# Side-chain swaps in a nanobody against a BON domain-containing protein

The target is a BON domain-containing protein from the Rhizobium/Agrobacterium group.

Target sequence: MVFKAATFHGIAPTIESENAMRSALECEVANALAVAGGLDASDVTVTAVGQEIRLAGTVATSDEVRRASAVAEAMPGVRLVRNRILVG

Starting nanobody, numbered sequentially like the target: QVQLVESGGGLVQPGRSLRLSCAASGYLVGFSRTAWYRQAPGKQRELVASILSSGKTEYADSVKGRFTISRDNGKNTVYLQMNSLKPEDTAVYYCNVDDDEYWGQGTQVTVSS

Structure prediction before any mutation:
């Protein structure tokens, strides 16, 4: 939905557009992690900065950390993945 | 603190082989994309080979069929097997972990007759 440039509140439309695109990529990656086999992503957080996906949180094993990166790497629109998930 | 130590470089004759190793500490190499880059004097650094967390690999056209990247998660080490070396492969080879985030100091490979 296109909004007219509403200068009354000082909100720039380009900022909202960037946030919407970021939120969509975050959701798609988070969804993929949630349904991935071999991974309990319930304590994993996903943040998108442009086309960079940042993973944080906790999983049970090193294999699950690696699996989380592999799932995120495969998502359309993801250029790189920075994985900071802890095992614990 | 992440540290990367490259080894295995040296002076070899054309047609011979070398195996480079990149031993990492402070970060597990299977958690992100890992790559080998090289830089010859007066030239820009170029991607040689990369390996993703999934194990998927990518190679520069100039090294396809001759070089093989691999990873040993147990030793936290990434390798570059370089076969059929040519003088054009002469360069400093750098290990890169986490997609441009961490870099080693480099190891020299010189191929000359």
């Amino acid at each position: 939905m296109v909004f007219k440039a509403a200068t009354f509140h000082g909100i720039a439309p380009t900022i909202e557009s960037e946030n919407a695109m970021r939120s969509a990529l975050e959701c798609e990656v988070a969804n993929a992690l949630a349904v991935a086999g071999g991974l309990d992503a319930s304590d994993v957080t996903v943040t998108a900065v442009g086309q960079e996906i940042r993973l944080a949180g906790t999983v049970a094993t090193s294999d699950e950390v690696r699996r989380a990166s592999a799932v995120a790497e495969a998502m359309p629109g993801v250029r790189l993945v920075r994985n900071r998930i802890l095992v614990g | 603190q992440v540290q990367l130590v490259e080894s295995g470089g040296g002076l070899v004759q054309p047609g011979r082989s070398l195996r480079l190793s990149c031993a990492a500490s402070g970060y597990l190499v299977g958690f992100s994309r890992t790559a080998w880059y090289r830089q010859a004097p007066g030239k820009q650094r170029e991607l040689v080979a990369s390996i993703l967390s999934s194990g998927k690999t990518e190679y520069a056209d100039s090294v396809k069929g001759r070089f093989t990247i691999s990873r040993d998660n147990g030793k936290n080490t990434v390798y570059l097997q370089m076969n059929s070396l040519k003088p054009e492969d002469t360069a400093v080879y750098y290990c890169n972990v986490d997609d441009d985030e961490y870099w080693g100091q480099g190891t020299q490979v010189t191929v000359s007759s």

All structures and binding outcomes here are computational estimates, and none has been measured.

## Y27M

Problem: The starting nanobody is the first template. What happens when its CDR1 takes Y27M?

Solution: The swap is predicted to be severely damaging. Binder Y27 hydrogen-bonds to the backbone of target N83, whereas the methionine design has no reliable placement on the target. Losing the tyrosine hydroxyl, and the ring that positions it, probably removes an anchor.

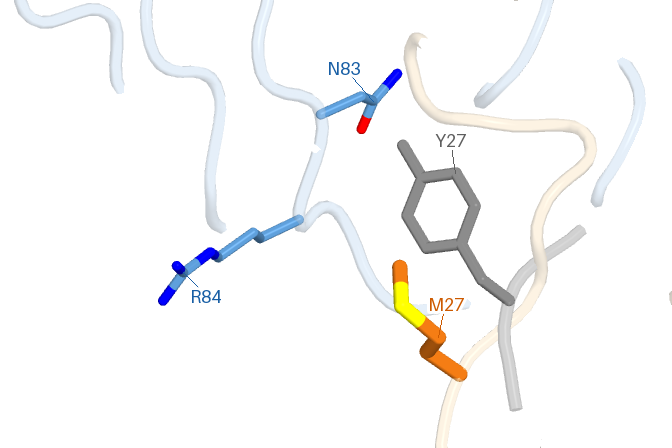
Y27M beside target N83 and R84, with the old side chain gray, the new one orange and target residues blue. Dashes in these pictures mark polar contacts in a single prediction; the text counts only contacts that most of the models share.

## L52I+Y102Q

Problem: How does the binder fare with L52I in CDR2 and Y102Q in CDR3?

Solution: Heavy damage is predicted. In the template, L52 rests against target E73 and Y102 grazes target R84. The new design yields no trustworthy complex, so either the shifted branch of isoleucine or the missing ring could be responsible.

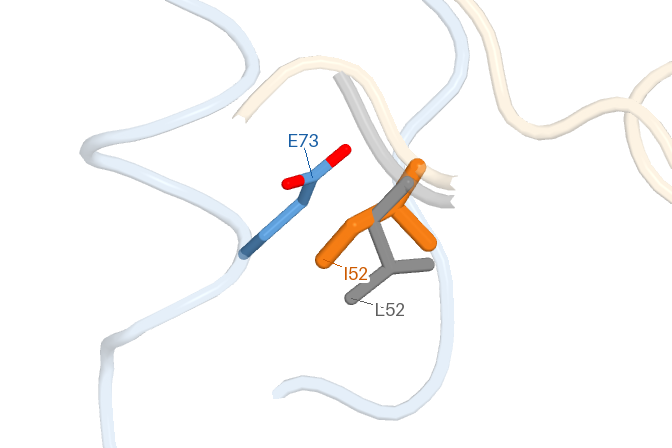
L52I near target E73, with the variant laid onto the template's pose.

## F31L

Problem: What does F31L, an aromatic-to-aliphatic swap in CDR1, do?

Solution: It is predicted to be highly damaging. Binder F31 lies against S62, V65 and R66 on a target helix, and its backbone hydrogen-bonds to target S69. With leucine, no convincing binding mode emerges, suggesting that the ring's size and shape matter beyond being hydrophobic.

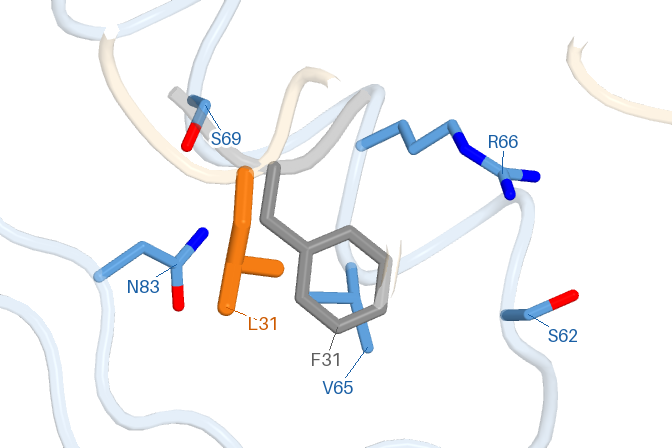
F31L among target S62, V65, R66, S69 and N83.

## L28M

Problem: How does L28M in CDR1 compare with the template?

Solution: This swap is predicted to be advantageous, and the design becomes the template. Binder L28 only brushes target S62, and M28 only brushes target R66. A flexible, unbranched chain may suit the rim of the site, but such faint contacts do not explain the gain.

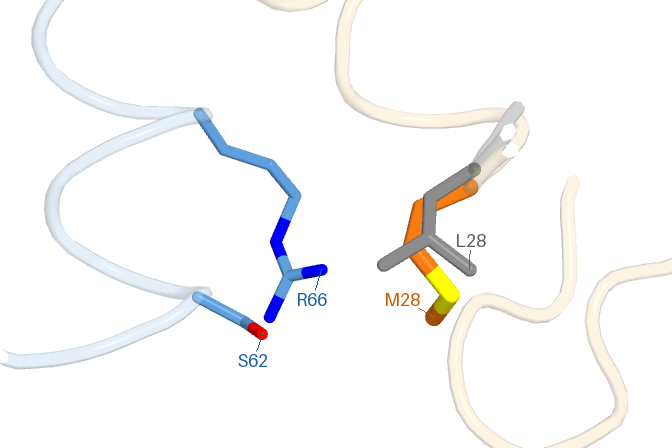
L28M near target S62 and R66.

## S53R+E101Y

Problem: What follows from pairing S53R in CDR2 with E101Y in CDR3?

Solution: The pair is predicted to be severely damaging. Binder S53 sits against target S69 and hydrogen-bonds to target E73, while binder E101 forms a salt bridge with target R82. The new design cannot be placed with confidence. Arginine may crowd the helix and tyrosine cannot supply the charge, but their effects are not separated.

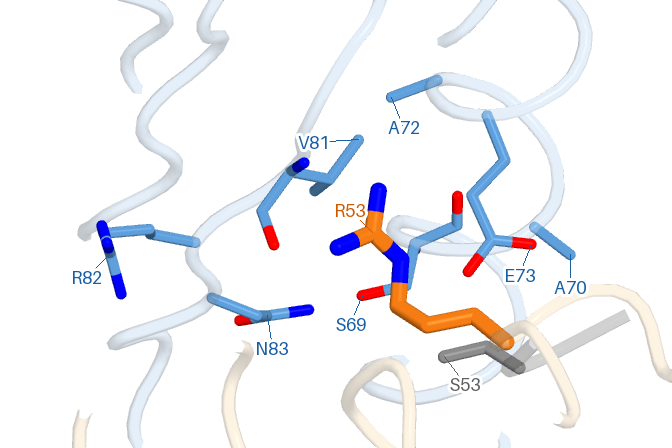
S53R overlaid on the template's pose, near target S69, A70 and E73.

## S53A+G55D

Problem: What is the effect of S53A+G55D, both in CDR2?

Solution: The prediction is advantageous, and both swaps enter the template. Binder A53 gives up serine's side-chain hydrogen bond to target E73, but keeps the backbone bond and the contact with target S69. Binder position 55 has no consistent target partner before or after. The hydroxyl appears dispensable, though this design alone cannot assign the credit.

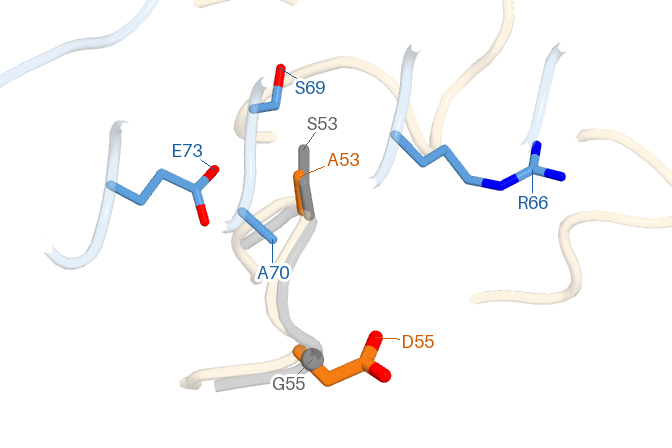
S53A+G55D with target R66, S69, A70 and E73.

## G30S+D98N

Problem: How does the template respond to G30S in CDR1 plus D98N in CDR3?

Solution: Together they are predicted to be advantageous, and both are carried forward. Binder position 30 skims target R66 either way. Binder D98 has salt bridges with target R82 and R84 and a backbone hydrogen bond to R82; neutral N98 instead lies against target R82 and N83 and hydrogen-bonds to the N83 backbone. Meanwhile, binder E101 moves its salt bridge from target R82 to R84, and binder F31 loses contact with target R66.

An amide can donate a hydrogen bond where a carboxylate cannot, which may suit this strand, although G30S could also contribute.

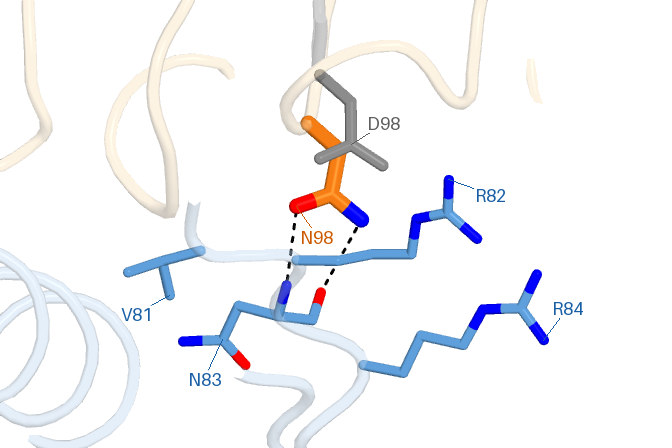
D98N beside target V81, R82, N83 and R84.

## F31I

Problem: What happens with F31I, which puts a beta-branched side chain in CDR1?

Solution: Isoleucine is predicted to be damaging. It keeps the contact with target V65 and the backbone bond to S69, and reaches target R66 and N83, but leaves S62. Binder N98 loses its packing and hydrogen bond with target N83, while binder E101 regains a salt bridge to target R82. The new shape may disturb how CDR3 meets the strand.

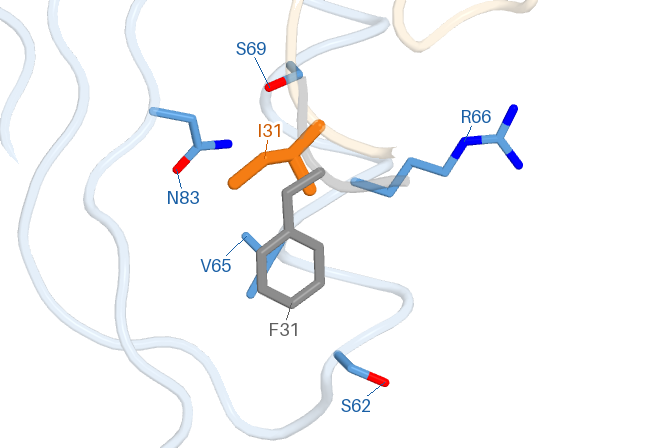
F31I with target S62, V65, R66, S69 and N83.

## A53H

Problem: How does CDR2 take A53H?

Solution: The predicted effect is strongly damaging. Binder A53 fits against target S69 with its backbone bonded to target E73, and the histidine design finds no dependable pose. There is probably too little room for a ring so close to the helix.

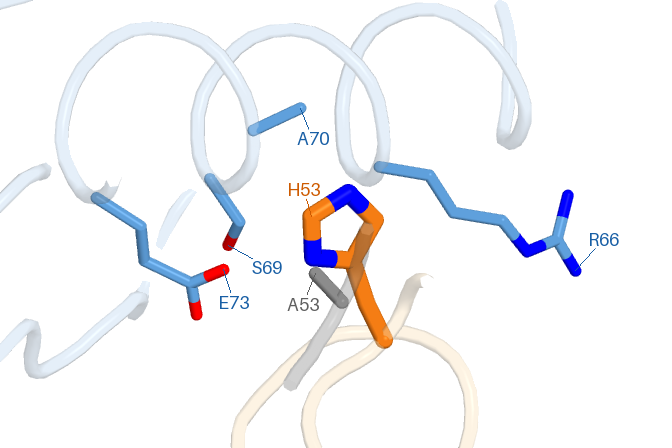
A53H facing target R66, S69, A70 and E73.

## F31I+D99E

Problem: What if F31I comes with D99E in CDR3?

Solution: This combination is predicted to be damaging. Binder I31 again trades target S62 for R66 and N83. Binder D99 touches target L80 and sits near the like-charged target E52; the longer E99 keeps L80 and forms a salt bridge with target R79.

Target R66 gains bonds to binder A53 and D55, but also comes near the positive binder R71. Binder N98 loses its hold on target R82 and N83, a cost the new salt bridges apparently do not repay.

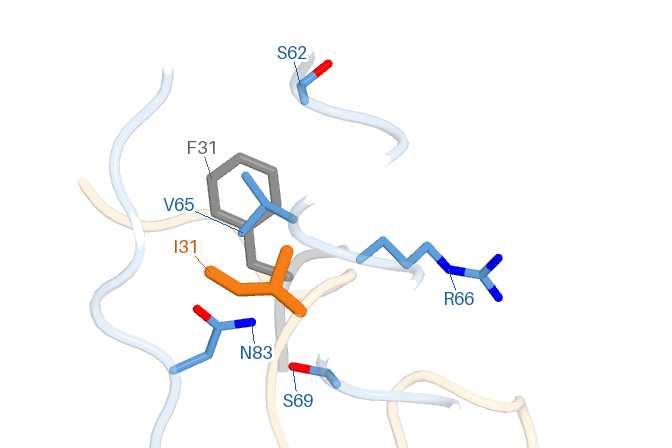
F31I from the paired design, with target S62, V65, R66, S69 and N83.

## S32H

Problem: What comes of S32H in CDR1?

Solution: Severe damage is predicted. Binder S32 makes only glancing contact with target S69, yet histidine leaves the complex without a credible arrangement. A lightly touching residue may still occupy a space too tight for a larger one.

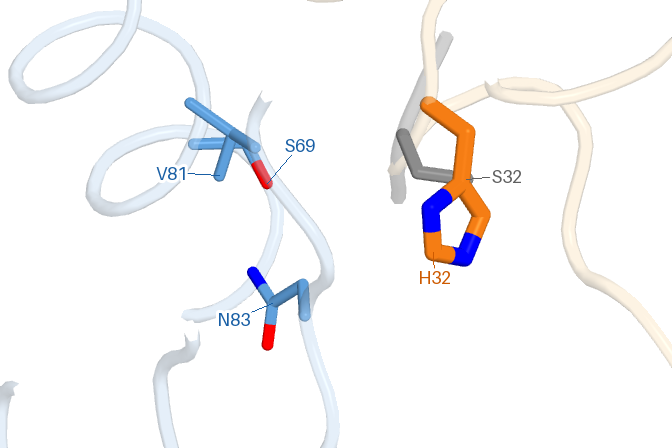
S32H near target S69, V81 and N83.

## A53S

Problem: What does A53S do, restoring the binder's original serine while D55 stays?

Solution: The reversal is predicted to be damaging. Serine keeps the backbone bond to target E73 and adds hydrogen bonds to E73 and the backbone of target A70, but loses alanine's packing against target S69. This isolates a preference for alanine in the current template. Perhaps the extra bonds do not cover the cost of taking a hydroxyl out of water.

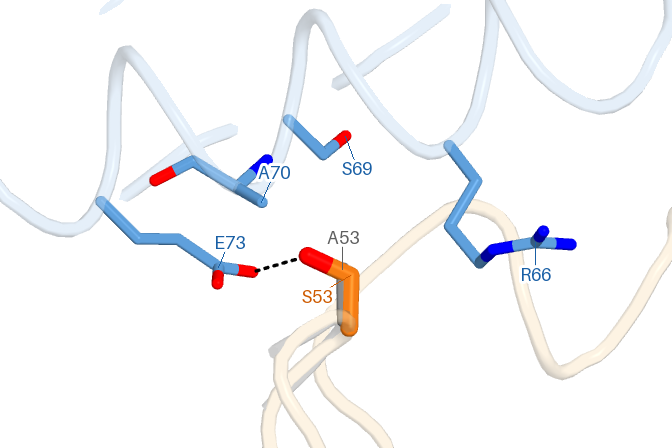
A53S beside target R66, S69, A70 and E73.

## Y27L

Problem: How does the design with Y27L in CDR1 fare?

Solution: Leucine is predicted to be damaging. It loses tyrosine's bond to the target N83 backbone and finds no lasting contact of its own. Binder N98 also loses its bond to that backbone and its contact with target R82. Binder A53 leaves target S69, while binder F31, A53 and D55 gain contacts with target R66. As with methionine, the likely cause is a missing anchor on the strand.

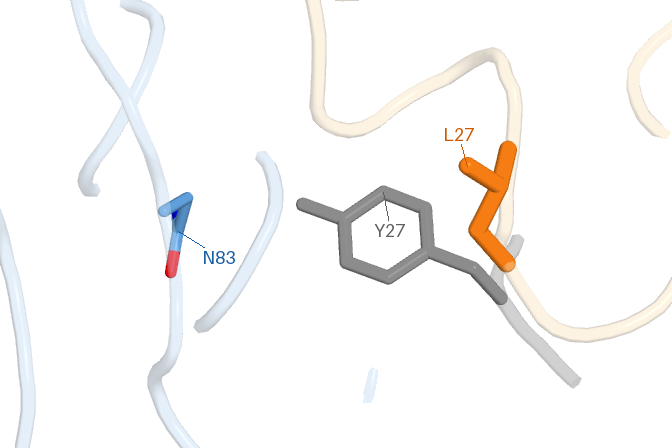
Y27L next to target N83.

## D99I

Problem: What results when D99I replaces a CDR3 charge with a hydrophobic side chain?

Solution: The swap is predicted to be advantageous and joins the template. Binder D99 touches target L80 but lies close to the negative target E52. I99 packs along target L80, V81 and R82, although binder E101 stops packing against R82. Relief of charge repulsion and broader nonpolar contact plausibly both help.

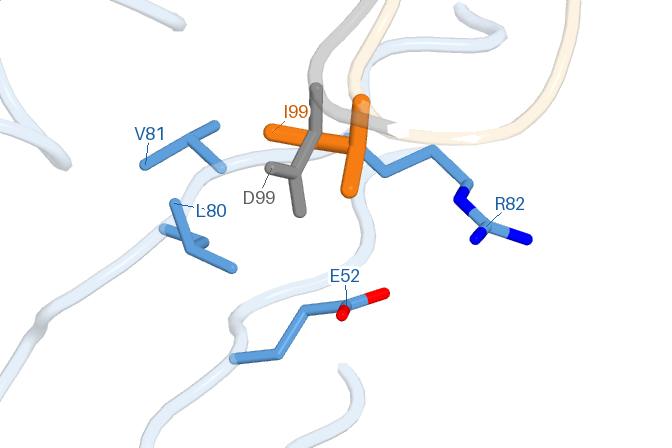
D99I with target E52, L80, V81 and R82.

## Y27Q+S32Y

Problem: What happens when Y27Q+S32Y removes one CDR1 tyrosine and introduces another?

Solution: The design is predicted to suffer heavy damage. Binder Q27 loses the bond to the target N83 backbone and has no stable partner. Binder Y32 presses against N83, where serine only grazes target S69 and N83. Both positions are sensitive to single swaps, so either change could be at fault.

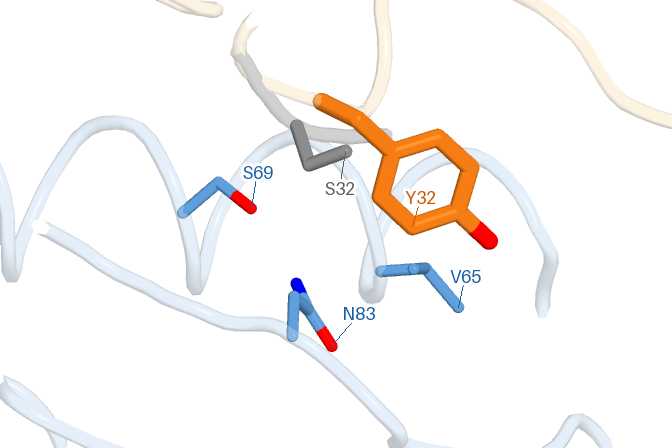
S32Y among target V65, S69 and N83.

## F31Y+S32D

Problem: How do the neighbouring CDR1 swaps F31Y+S32D compare with the template?

Solution: They are predicted to be highly damaging. Binder F31 contacts target S62, V65 and R66 in this template; Y31 hydrogen-bonds to S62 and keeps V65 and the backbone bond to target S69, but loses R66. Binder D32 settles against target R82 and N83 and bonds to the N83 backbone.

Binder N98 loses target N83 and binder I99 loses target V81, though binder E101 gains a salt bridge to target R82. CDR1 may be competing with CDR3 for the same stretch of strand.

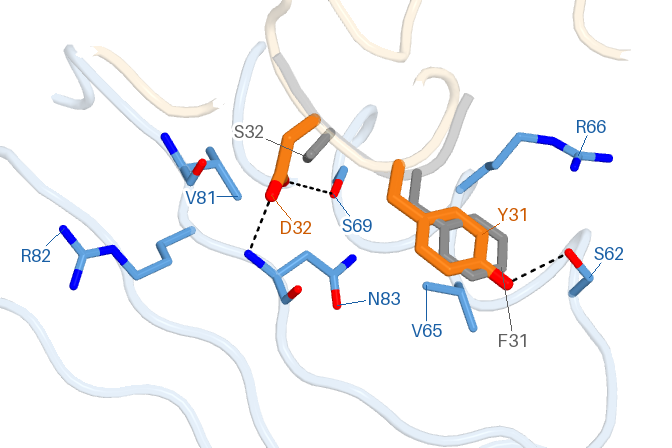
F31Y+S32D with target S62, V65, R66, S69, R82 and N83.

## S54Y+N98Y

Problem: What do two tyrosines, S54Y in CDR2 and N98Y in CDR3, bring?

Solution: Their predicted effect is severely damaging. Binder S54 touches target A70 and bonds to target E73 through both backbone and side chain, while binder N98 engages target R82 and N83. With the tyrosines, the binder's placement is uncertain. Either ring may be too bulky to replace a compact polar group.

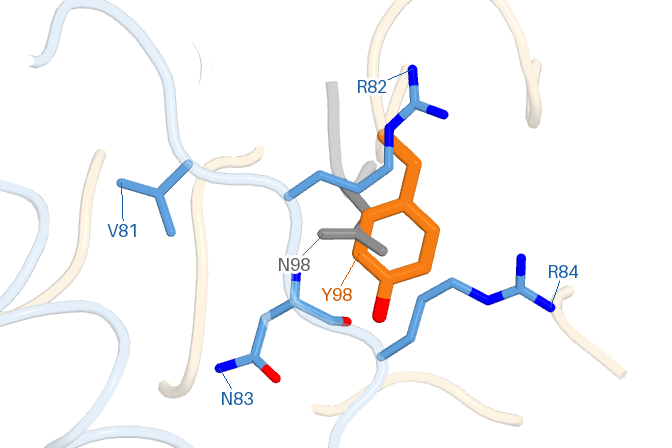
N98Y superimposed on the template's pose, beside target V81, R82, N83 and R84.

## S32L+I99W

Problem: What is the outcome of S32L in CDR1 with I99W in CDR3?

Solution: This pair is predicted to be strongly damaging. Binder L32 packs against target N83, which serine only brushes. Binder W99 keeps target L80 and bonds to the target V81 backbone, but gives up isoleucine's packing on V81 and R82. Binder R33 loses target L80 and binder N98 no longer packs against target N83, although binder A53 gains a backbone bond to target R66. Added bulk at either position may spoil the fit along the strand.

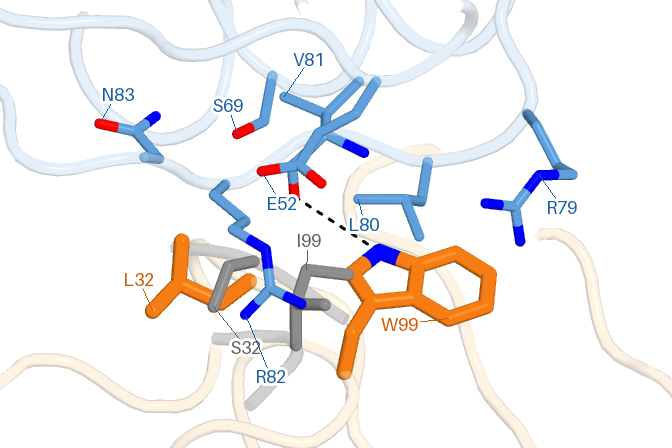
S32L+I99W with target S69, L80, V81, R82 and N83.

## A53Y

Problem: How does the template respond to A53Y in CDR2?

Solution: Tyrosine is predicted to be very damaging. The backbone of binder A53 bonds to target E73, whereas the new design has no reliable docking geometry. Like the histidine and arginine designs, it points to a shortage of space against the helix.

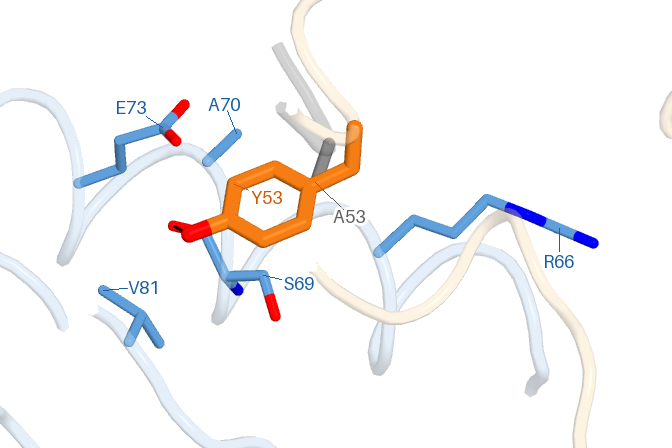
A53Y near target R66, S69, A70, E73 and V81.

## What the target wants from a binder

The best design carries L28M+G30S+S53A+G55D+D98N+D99I. Together these swaps are predicted to be strongly advantageous over the start, and the interface is modelled with confidence.

Final sequence: QVQLVESGGGLVQPGRSLRLSCAASGYMVSFSRTAWYRQAPGKQRELVASILASDKTEYADSVKGRFTISRDNGKNTVYLQMNSLKPEDTAVYYCNVNIDEYWGQGTQVTVSS

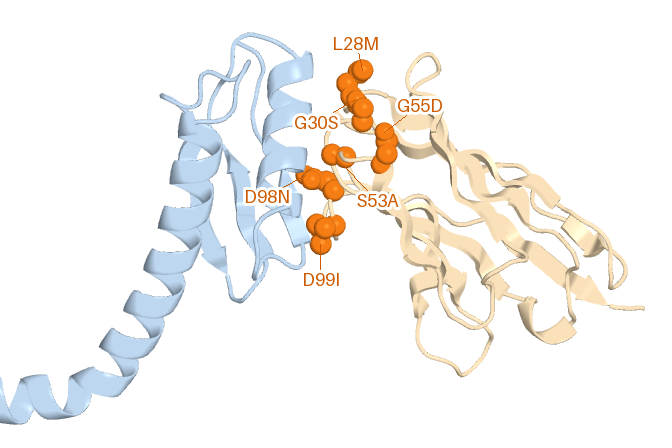
The whole final complex, with the target pale blue, the binder pale orange and side chains that differ from the start as orange spheres.

Along the target helix, the predictions favor phenylalanine at binder position 31, covering target S62, V65 and R66. They also favor a compact CDR2, with L52 against target E73 and the small A53 and S54 offering it backbone hydrogen bonds. Binder M28, S30 and D55 make little or no contact, and only M28 shows a predicted benefit by itself.

Along the target strand, the favored binder has Y27 and N98 hydrogen-bonding to the backbone of target N83. A medium-sized hydrophobic residue, I99, covers target L80 to R82, flanked by binder R33 on target L80 and binder E101 paired with target R84.

The predictions argue against replacing binder Y27 or F31, enlarging positions 32 or 53, or leaving an aspartate at 99 near target E52. Large rings at binder positions 54, 98 and 99 are also suspect, though they appear only in paired swaps. Extra hydrogen bonds and salt bridges bring no predicted gain in designs that also loosen binder N98 from target N83.